# Design review: a nanobody against a Bacillota anti-sigma factor antagonist

The target was the anti-sigma factor antagonist from a Bacillota bacterium.

Target sequence: MKIDVRVIGRVLVVDILGELDLNTAPSFRDVVEEQLDANPDINDILLVMRYVTFIDSSGLGVILGRYKRLRPHGGNVIVAAPSPQARKALELSGLAGIIPICDTEDEAWAKAVGV

Starting nanobody, numbered sequentially along the chain: EVQLVESGGGLVRAGGSLRLSCAASLRTFSNTITVMGWFRQDPGKEREFVAAILWSGGETSYPDSVKGRFTISKDNARNAVYLQMNNLKPEDTAVYYCAVAVIDRSRNENLNYWGQGTQVTVSS

The predicted pose of the binder on its target:
């Protein structure tokens, strides 16, 4: 798994490449938590999942955990451009019913910044 | 292949309660459950997410429309999921589908399976 992060305004953009599973989910959580701790003004997380090849319950769990961390403060997690495999897992997990899942990064960015 | 056995639907008055049950039968040992949940659908409309529970952590998720009224729970030993529906409203009337997400570890694939559905009718 490769994970790239950057902060743009109040949005943490997270780009994930590869597997998000039992072996890699802790690294995803730790990277994101470090950014949230260092940047308390972050309100939203934008997850780019174009190149996610595989996701299991550990991967779904760390995504949901970030949503639950942001929700009390009015923040959200937004998924951008999920791969076919990621989309299957996200749809059944119910995340599509509580967080936006956007086909493109541009659409996801618009939701993250409130337009 | 995964088979789902649903039960518990029926007719109830507004304000009442129902409990849905669903058990998954795994036919191969390479399949591991990741999520079980419930969706609902009126004829001619899109399927609506109702509740889900992650299999390894037990974390639950609900849309705002049912949060506080519906509770999902699981029994890992039986590969079963339950939906307790309280304070039911006429708008909760729908066909409720049990669903399971598995991984096929031999192919590293995410696979989804659906039940046949059970009718829930809430009369005013």

All structures and binding outcomes here were computed, and none was measured.

## N112→L

The binder's N112, in CDR3, hydrogen-bonded to the backbone of target K88 and rested against target L92. With N112→L, predicted affinity diminished versus the starting design, which stayed the incumbent, or best design so far. The mutant could not be placed reliably on the target. Leucine is similar in size but has no side-chain amide, so loss of the hydrogen bond was a plausible cause.

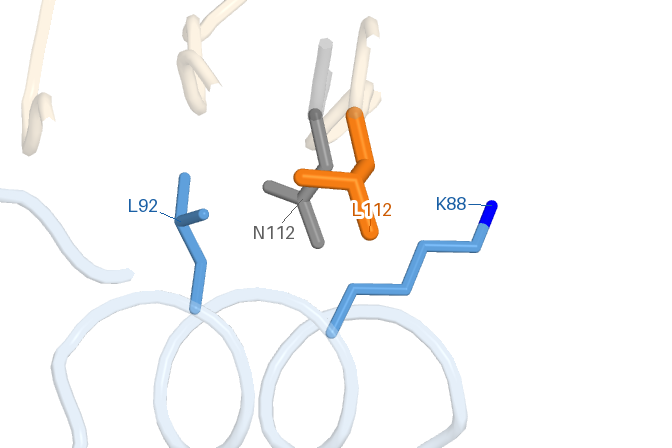
N112→L beside target K88 and L92, with the old side chain in gray, the new one in orange and target residues in blue. Only one of the repeated predictions is pictured each time, with dashes for its possible hydrogen bonds; the discussion ignores those that don't recur across predictions.

## A101→W

The small CDR3 residue A101 lay against target L92. In mutant A101→W, predicted binding was greatly diminished, and no dependable bound structure emerged. Binder F39, A99, N112 and W114 also surrounded that leucine, which probably left too little room for an indole ring.

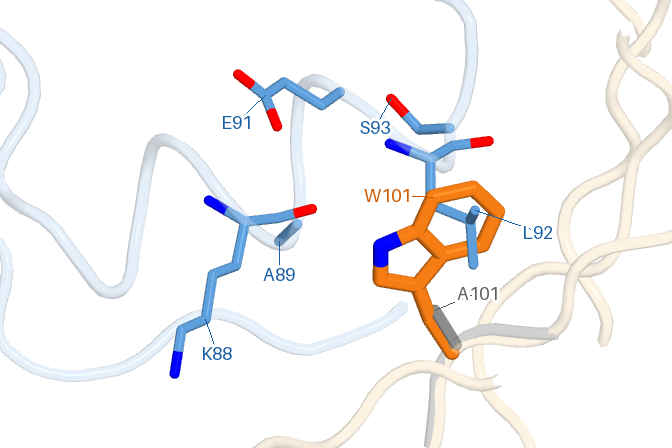
A101→W laid onto the earlier design's pose, near target K88, A89, E91, L92 and S93.

## A99→E/N108→T

In CDR3, A99 touched target L92, while N108 touched target F54 and made a backbone hydrogen bond to target Q85. The set A99→E/N108→T was predicted to underperform the incumbent by a wide margin. Its binding geometry was uncertain. Burying a carboxylate beside a leucine could have been costly, but the two changes were not tested separately.

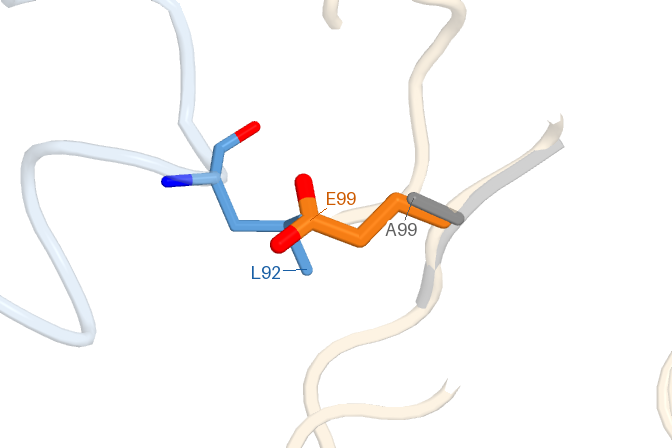
A99→E laid onto the earlier design's pose, beside target L92.

## I103→L

I103, in CDR3, sat against target F54 and D56. There was reason to expect that I103→L made binding much stronger, and this mutant became the incumbent.

L103 kept only the contact with target F54, but the interface grew elsewhere. Binder W55 and S56 gained backbone hydrogen bonds to target S57, and binder R105 formed a salt bridge with target D21. Moving the side-chain branch farther from the backbone may have let the loops settle better while keeping a hydrophobic partner for the aromatic ring.

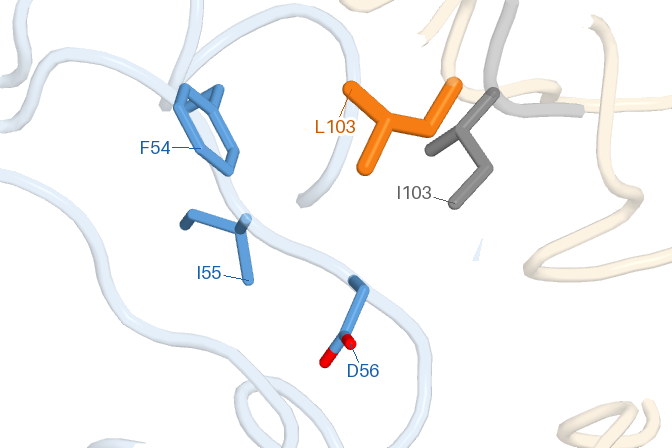
I103→L with target F54, I55 and D56.

## A52→T

The CDR2 residue A52 contacted target S93. With A52→T, computed affinity improved over the incumbent, and the change was carried forward alongside L103.

T52 hydrogen-bonded to the backbone of target S93 and fitted against both S93 and G94, while binder N110 gained a contact with target A89. Threonine seemed to suit this spot because it offered the exposed backbone a hydroxyl with little added bulk.

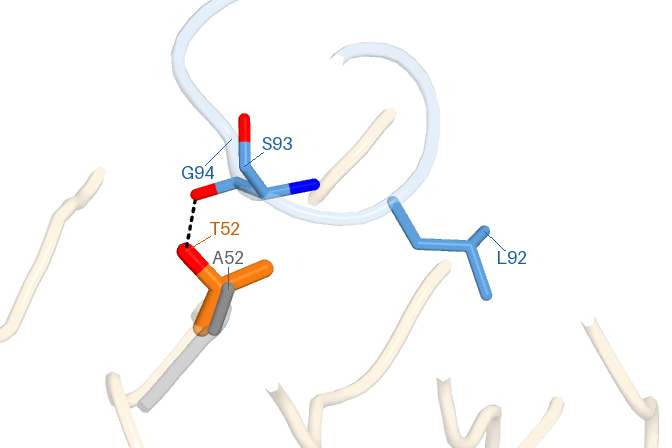
A52→T with target L92, S93 and G94.

## T52→A/E109→Y

Binder T52 held the hydrogen bond and packing just described, whereas E109 in CDR3 only grazed target Q85. In mutant T52→A/E109→Y, modelled binding fell sharply, and the complex was too uncertain for its contacts to be read. Reverting to alanine removed a useful hydroxyl and probably contributed, though the tyrosine's share remained unknown.

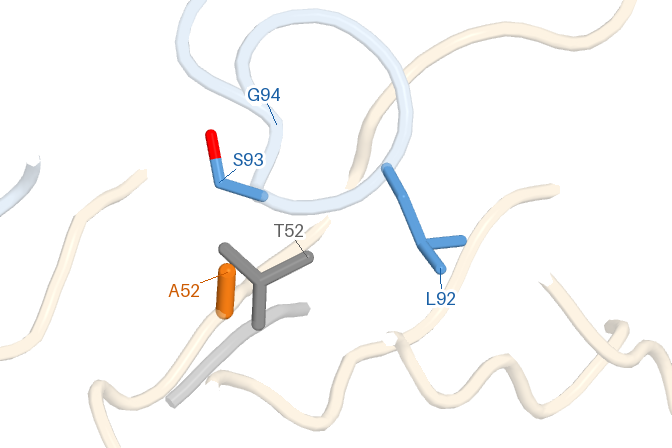
T52→A with target L92, S93 and G94.

## E59→D

E59, in CDR2, leaned on target L64. The change E59→D roughly matched the incumbent in predicted binding and was not adopted. D59 kept that contact and added a salt bridge with target K68. The ion pair brought no clear benefit, perhaps because its attraction was offset by the cost of taking water from both charges.

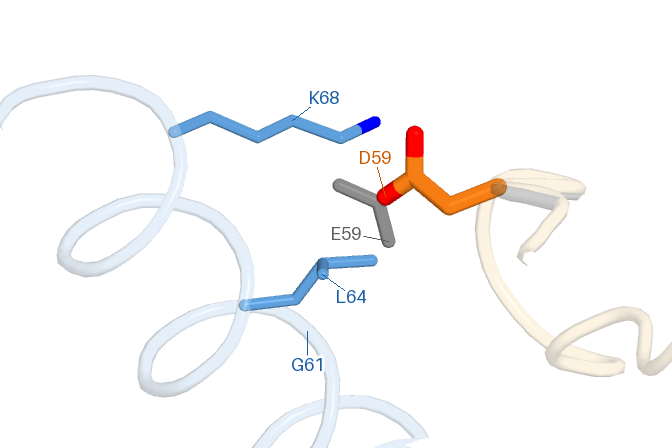
E59→D with target G61, L64 and K68.

## N110→D

N110, in CDR3, touched target F54 and A89, hydrogen-bonded to the backbone of target I55, and bonded through its own backbone to target Q85. There was reason to expect that N110→D made binding much weaker. No trustworthy placement was obtained. Aspartate keeps the shape of asparagine but lacks its NH2 donor, suggesting that the site needed the neutral amide, tolerated the charge poorly, or both.

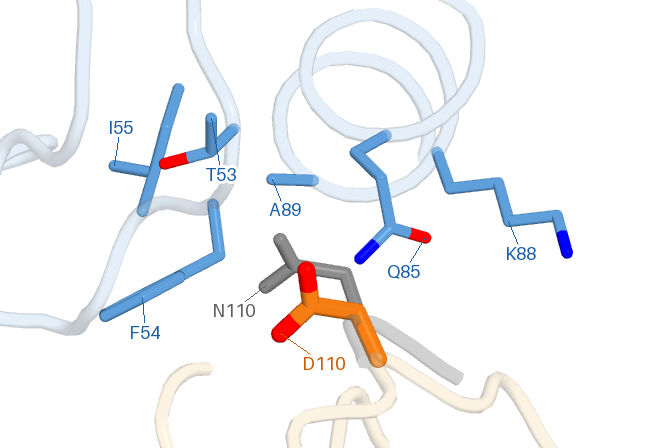
N110→D laid onto the earlier design's pose, near target F54, I55, Q85 and A89.

## T52→Y

Binder T52 fitted against target S93 and G94 and hydrogen-bonded to the S93 backbone. With T52→Y, predicted affinity dropped far below that of the incumbent, and the bound arrangement was left in doubt. Tyrosine also carries a hydroxyl, but at the far end of a ring that was probably too large for such a close approach.

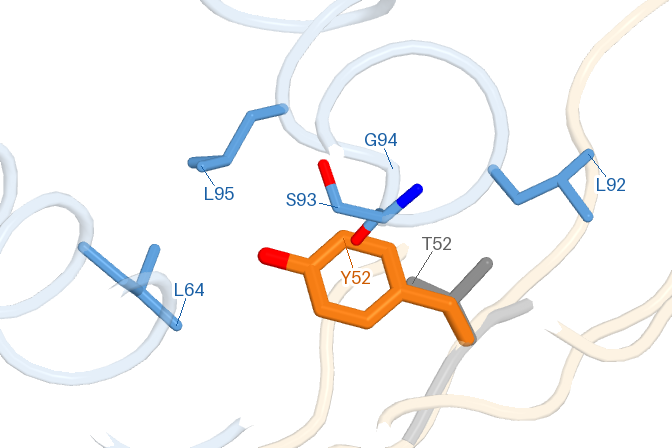
T52→Y laid onto the earlier design's pose, near target L64, L92, S93, G94 and L95.

## L54→M/A99→S

Binder L54 in CDR2 met target L60, and binder A99 met target L92. In mutant L54→M/A99→S, computed binding was severely diminished, with no reliable model of the contacts. Methionine is more flexible than leucine and serine more polar than alanine, so either could have disturbed a hydrophobic contact. Their effects could not be separated.

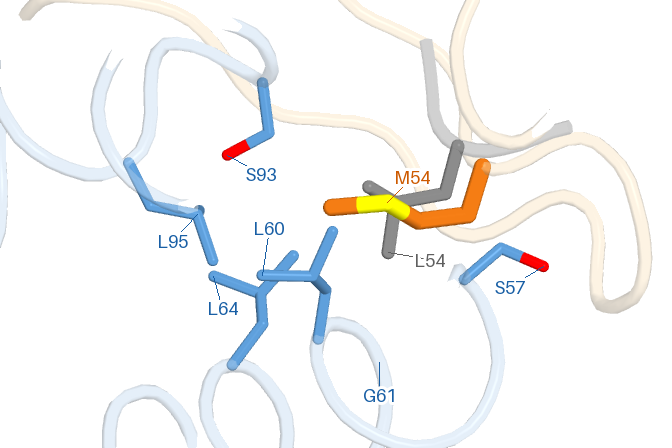
L54→M with target S57, L60, G61 and L64.

## E109→N

Binder E109 made only glancing contact with target Q85. The change E109→N was predicted to underperform the incumbent. N109 touched Q85 just as lightly, but the neighbouring binder residue N108 lost its backbone hydrogen bond to that glutamine. Position 109 may therefore have mattered more through loop shape than through direct contact.

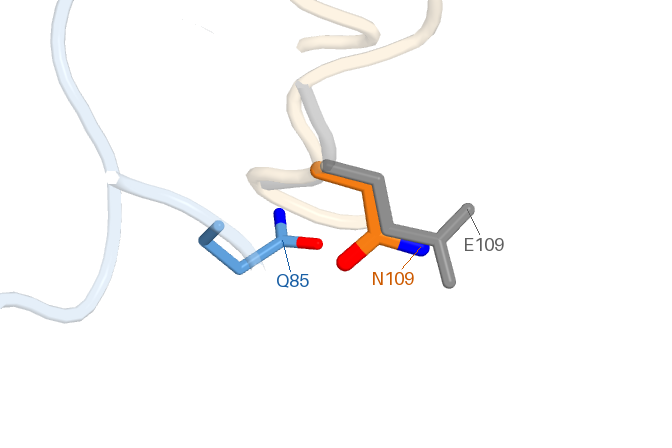
E109→N beside target Q85.

## S61→L/E109→Q

Binder S61, in CDR2, scarcely reached target L64 and S93, and binder E109 only brushed target Q85. There was reason to expect that S61→L/E109→Q made binding stronger, and both changes joined T52 and L103 in the incumbent.

Binder L61 nestled against target G94, L95 and I98, while Q109 stayed at the margin. Binder T52 lost its contact with target G94, and binder N110 its contact with target A89. Covering a hydrophobic patch with leucine was a plausible source of the gain, but neither change was tested alone.

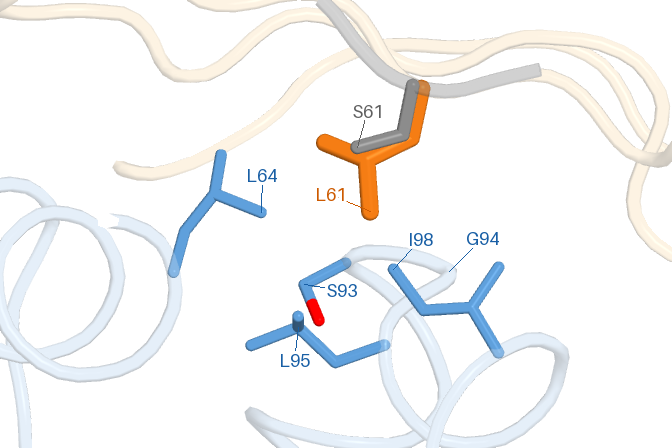
S61→L with target L64, S93, G94, L95 and I98.

## N112→R

In the new incumbent, binder N112 lay against target K88 and L92 and hydrogen-bonded to the K88 backbone. With N112→R, predicted affinity diminished greatly.

R112 retained only the L92 contact. Farther away, binder T34 and W55 lost their backbone hydrogen bonds to target S57, and T34 also lost its packing there. A long cation beside a lysine probably fitted poorly and may have shifted the whole binder.

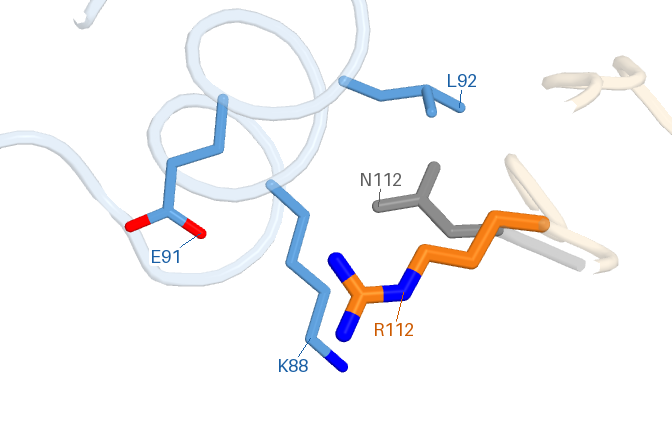
N112→R with target K88, E91 and L92.

## E59→N/N110→L

Binder E59 touched target L64, while binder N110 touched target F54 and hydrogen-bonded to the target I55 backbone. In mutant E59→N/N110→L, modelled binding was much diminished.

N59 kept the L64 contact. L110 left the old partners, lying against target K88 and A89 and making backbone hydrogen bonds to target Q85 and K88. Binder T34, W55 and S56 each lost a hydrogen bond to target S57. The rearrangement suggested a lost anchor at 110, although a contribution from N59 could not be excluded.

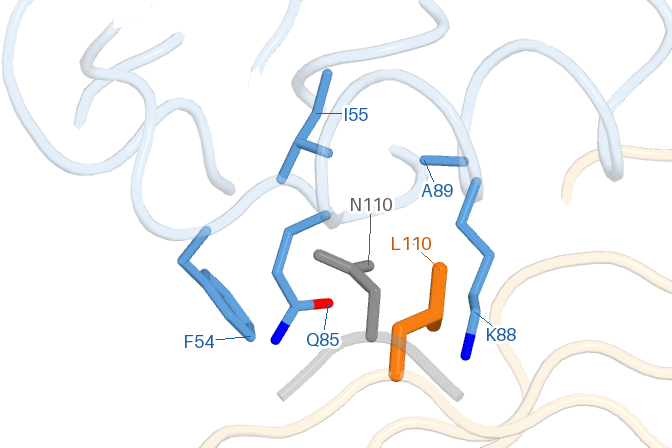
N110→L with target F54, I55, Q85, K88 and A89.

## S56→A

Binder S56, in CDR2, hydrogen-bonded to target S57 through both its backbone and its side chain. The change S56→A stood about level with the incumbent in predicted affinity and was not kept. A56 preserved only the backbone bond, so the hydroxyl appeared dispensable, perhaps because water could replace it.

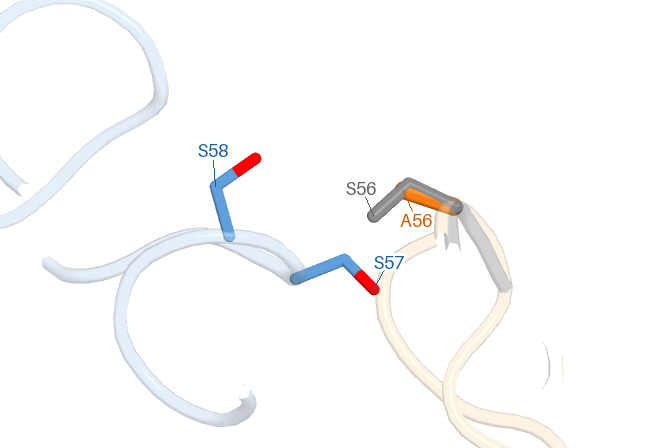
S56→A with target S57 and S58.

## N110→Y

Binder N110 rested on target F54, with its amide bonded to the target I55 backbone. There was reason to expect that N110→Y made binding far weaker.

Y110 still hydrogen-bonded to that backbone, contacted target I55, K88 and A89, and added a backbone bond to K88. However, binder T34 parted from target D56, binder A99 parted from target L92, and binder N112 lost its bond to target K88. The ring apparently won its contacts by displacing other parts of the interface.

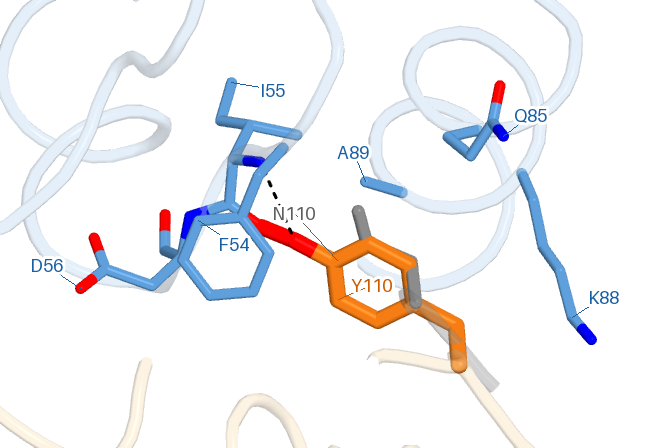
N110→Y with target F54, I55, D56, K88 and A89.

## L54→S/S56→A

Binder L54 covered target L60, and binder S56 hydrogen-bonded to target S57. With L54→S/S56→A, computed affinity fell steeply versus the incumbent.

S54 had no lasting contact with the target, and A56 hardly reached S57. Binder W55 and N108 lost backbone bonds to target S57 and Q85, respectively, although binder E59 gained a salt bridge with target K68. Since S56→A alone had made little difference, losing the hydrophobic leucine was the likely cause, possibly compounded by the alanine.

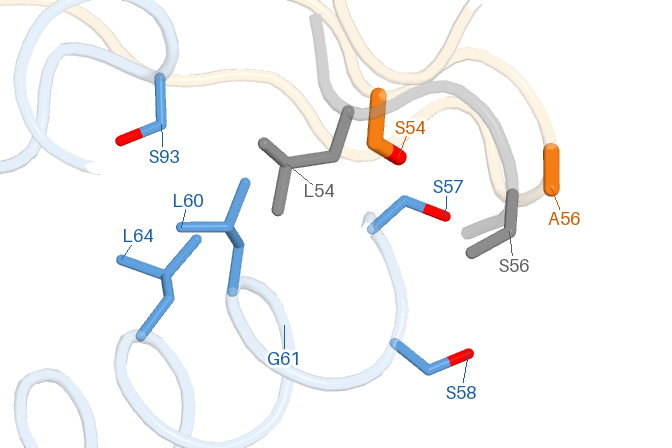
L54→S/S56→A with target S57, S58, L60, G61 and L64.

## Q109→E/N112→D

Binder Q109 skimmed target Q85, while binder N112 contacted target K88 and L92 and bonded to the K88 backbone. In mutant Q109→E/N112→D, predicted binding was heavily diminished.

E109 made no persistent contact. D112 kept its packing but traded the backbone bond for a salt bridge with K88, and binder T34, W55 and S56 lost their backbone bonds to target S57. An unfavorable trade would agree with the other replacements at 112, but the reversion at 109 may also have contributed.

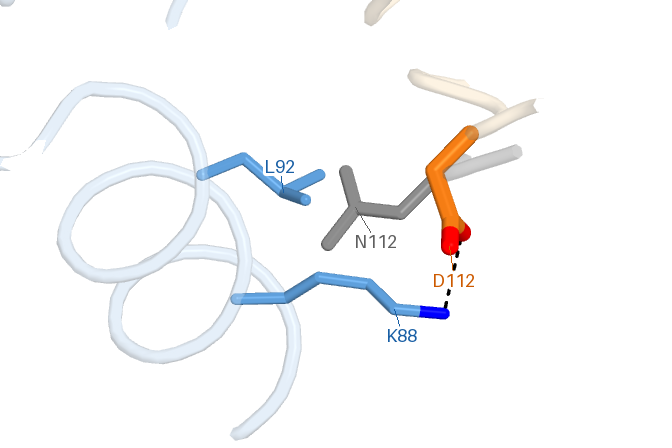
N112→D with target K88 and L92.

## A52→T/S61→L/I103→L/E109→Q

The best design carried these four changes. It had a confidently modelled interface and was predicted to bind far better than the starting nanobody.

Final sequence: EVQLVESGGGLVRAGGSLRLSCAASLRTFSNTITVMGWFRQDPGKEREFVATILWSGGETLYPDSVKGRFTISKDNARNAVYLQMNNLKPEDTAVYYCAVAVLDRSRNQNLNYWGQGTQVTVSS

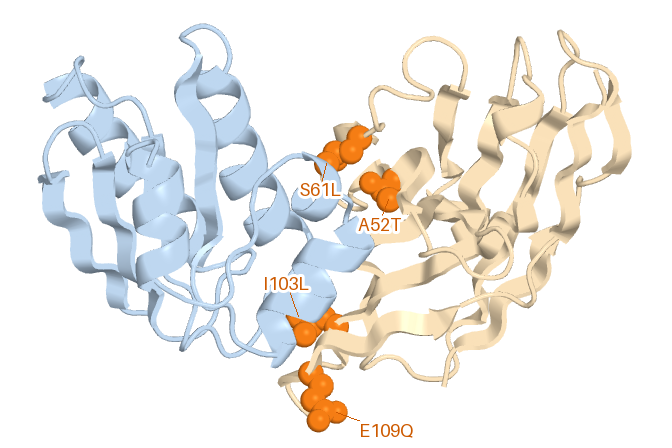
The final complex, with the target in pale blue, the binder in pale orange and the side chains that differ from the start as orange spheres.

## What the predictions favored against this target

The predictions favored closely fitted hydrophobic contacts. Binder F39, A99, A101 and W114 gathered around target L92, and mutants that put bulk or polarity in place of those alanines fared poorly, though 99 was never changed alone. Leucine suited binder position 103 against target F54 and position 54 against target L60. Binder L61, introduced together with Q109, joined framework F49 over the target's patch around G94 and I98.

Where the target exposed its backbone, the models preferred compact, neutral polar side chains: binder T52 for target S93, N110 for target I55 and N112 for target K88. Every mutant that replaced either asparagine lost predicted affinity. Backbone bonds from binder T34, W55 and S56 to target S57 also appeared worth protecting, since several poor mutants lost some of them even when the change lay elsewhere.

The predictions argued against large aromatics at binder positions 52, 101 and 110, and against charges at 110 and 112. Alanine at 56 and aspartate at 59 were each tolerated without gain, and new salt bridges to target K68 or K88 never came with an improvement. The favored binder made modest additions to the packing while keeping its backbone hydrogen bonds to the target intact.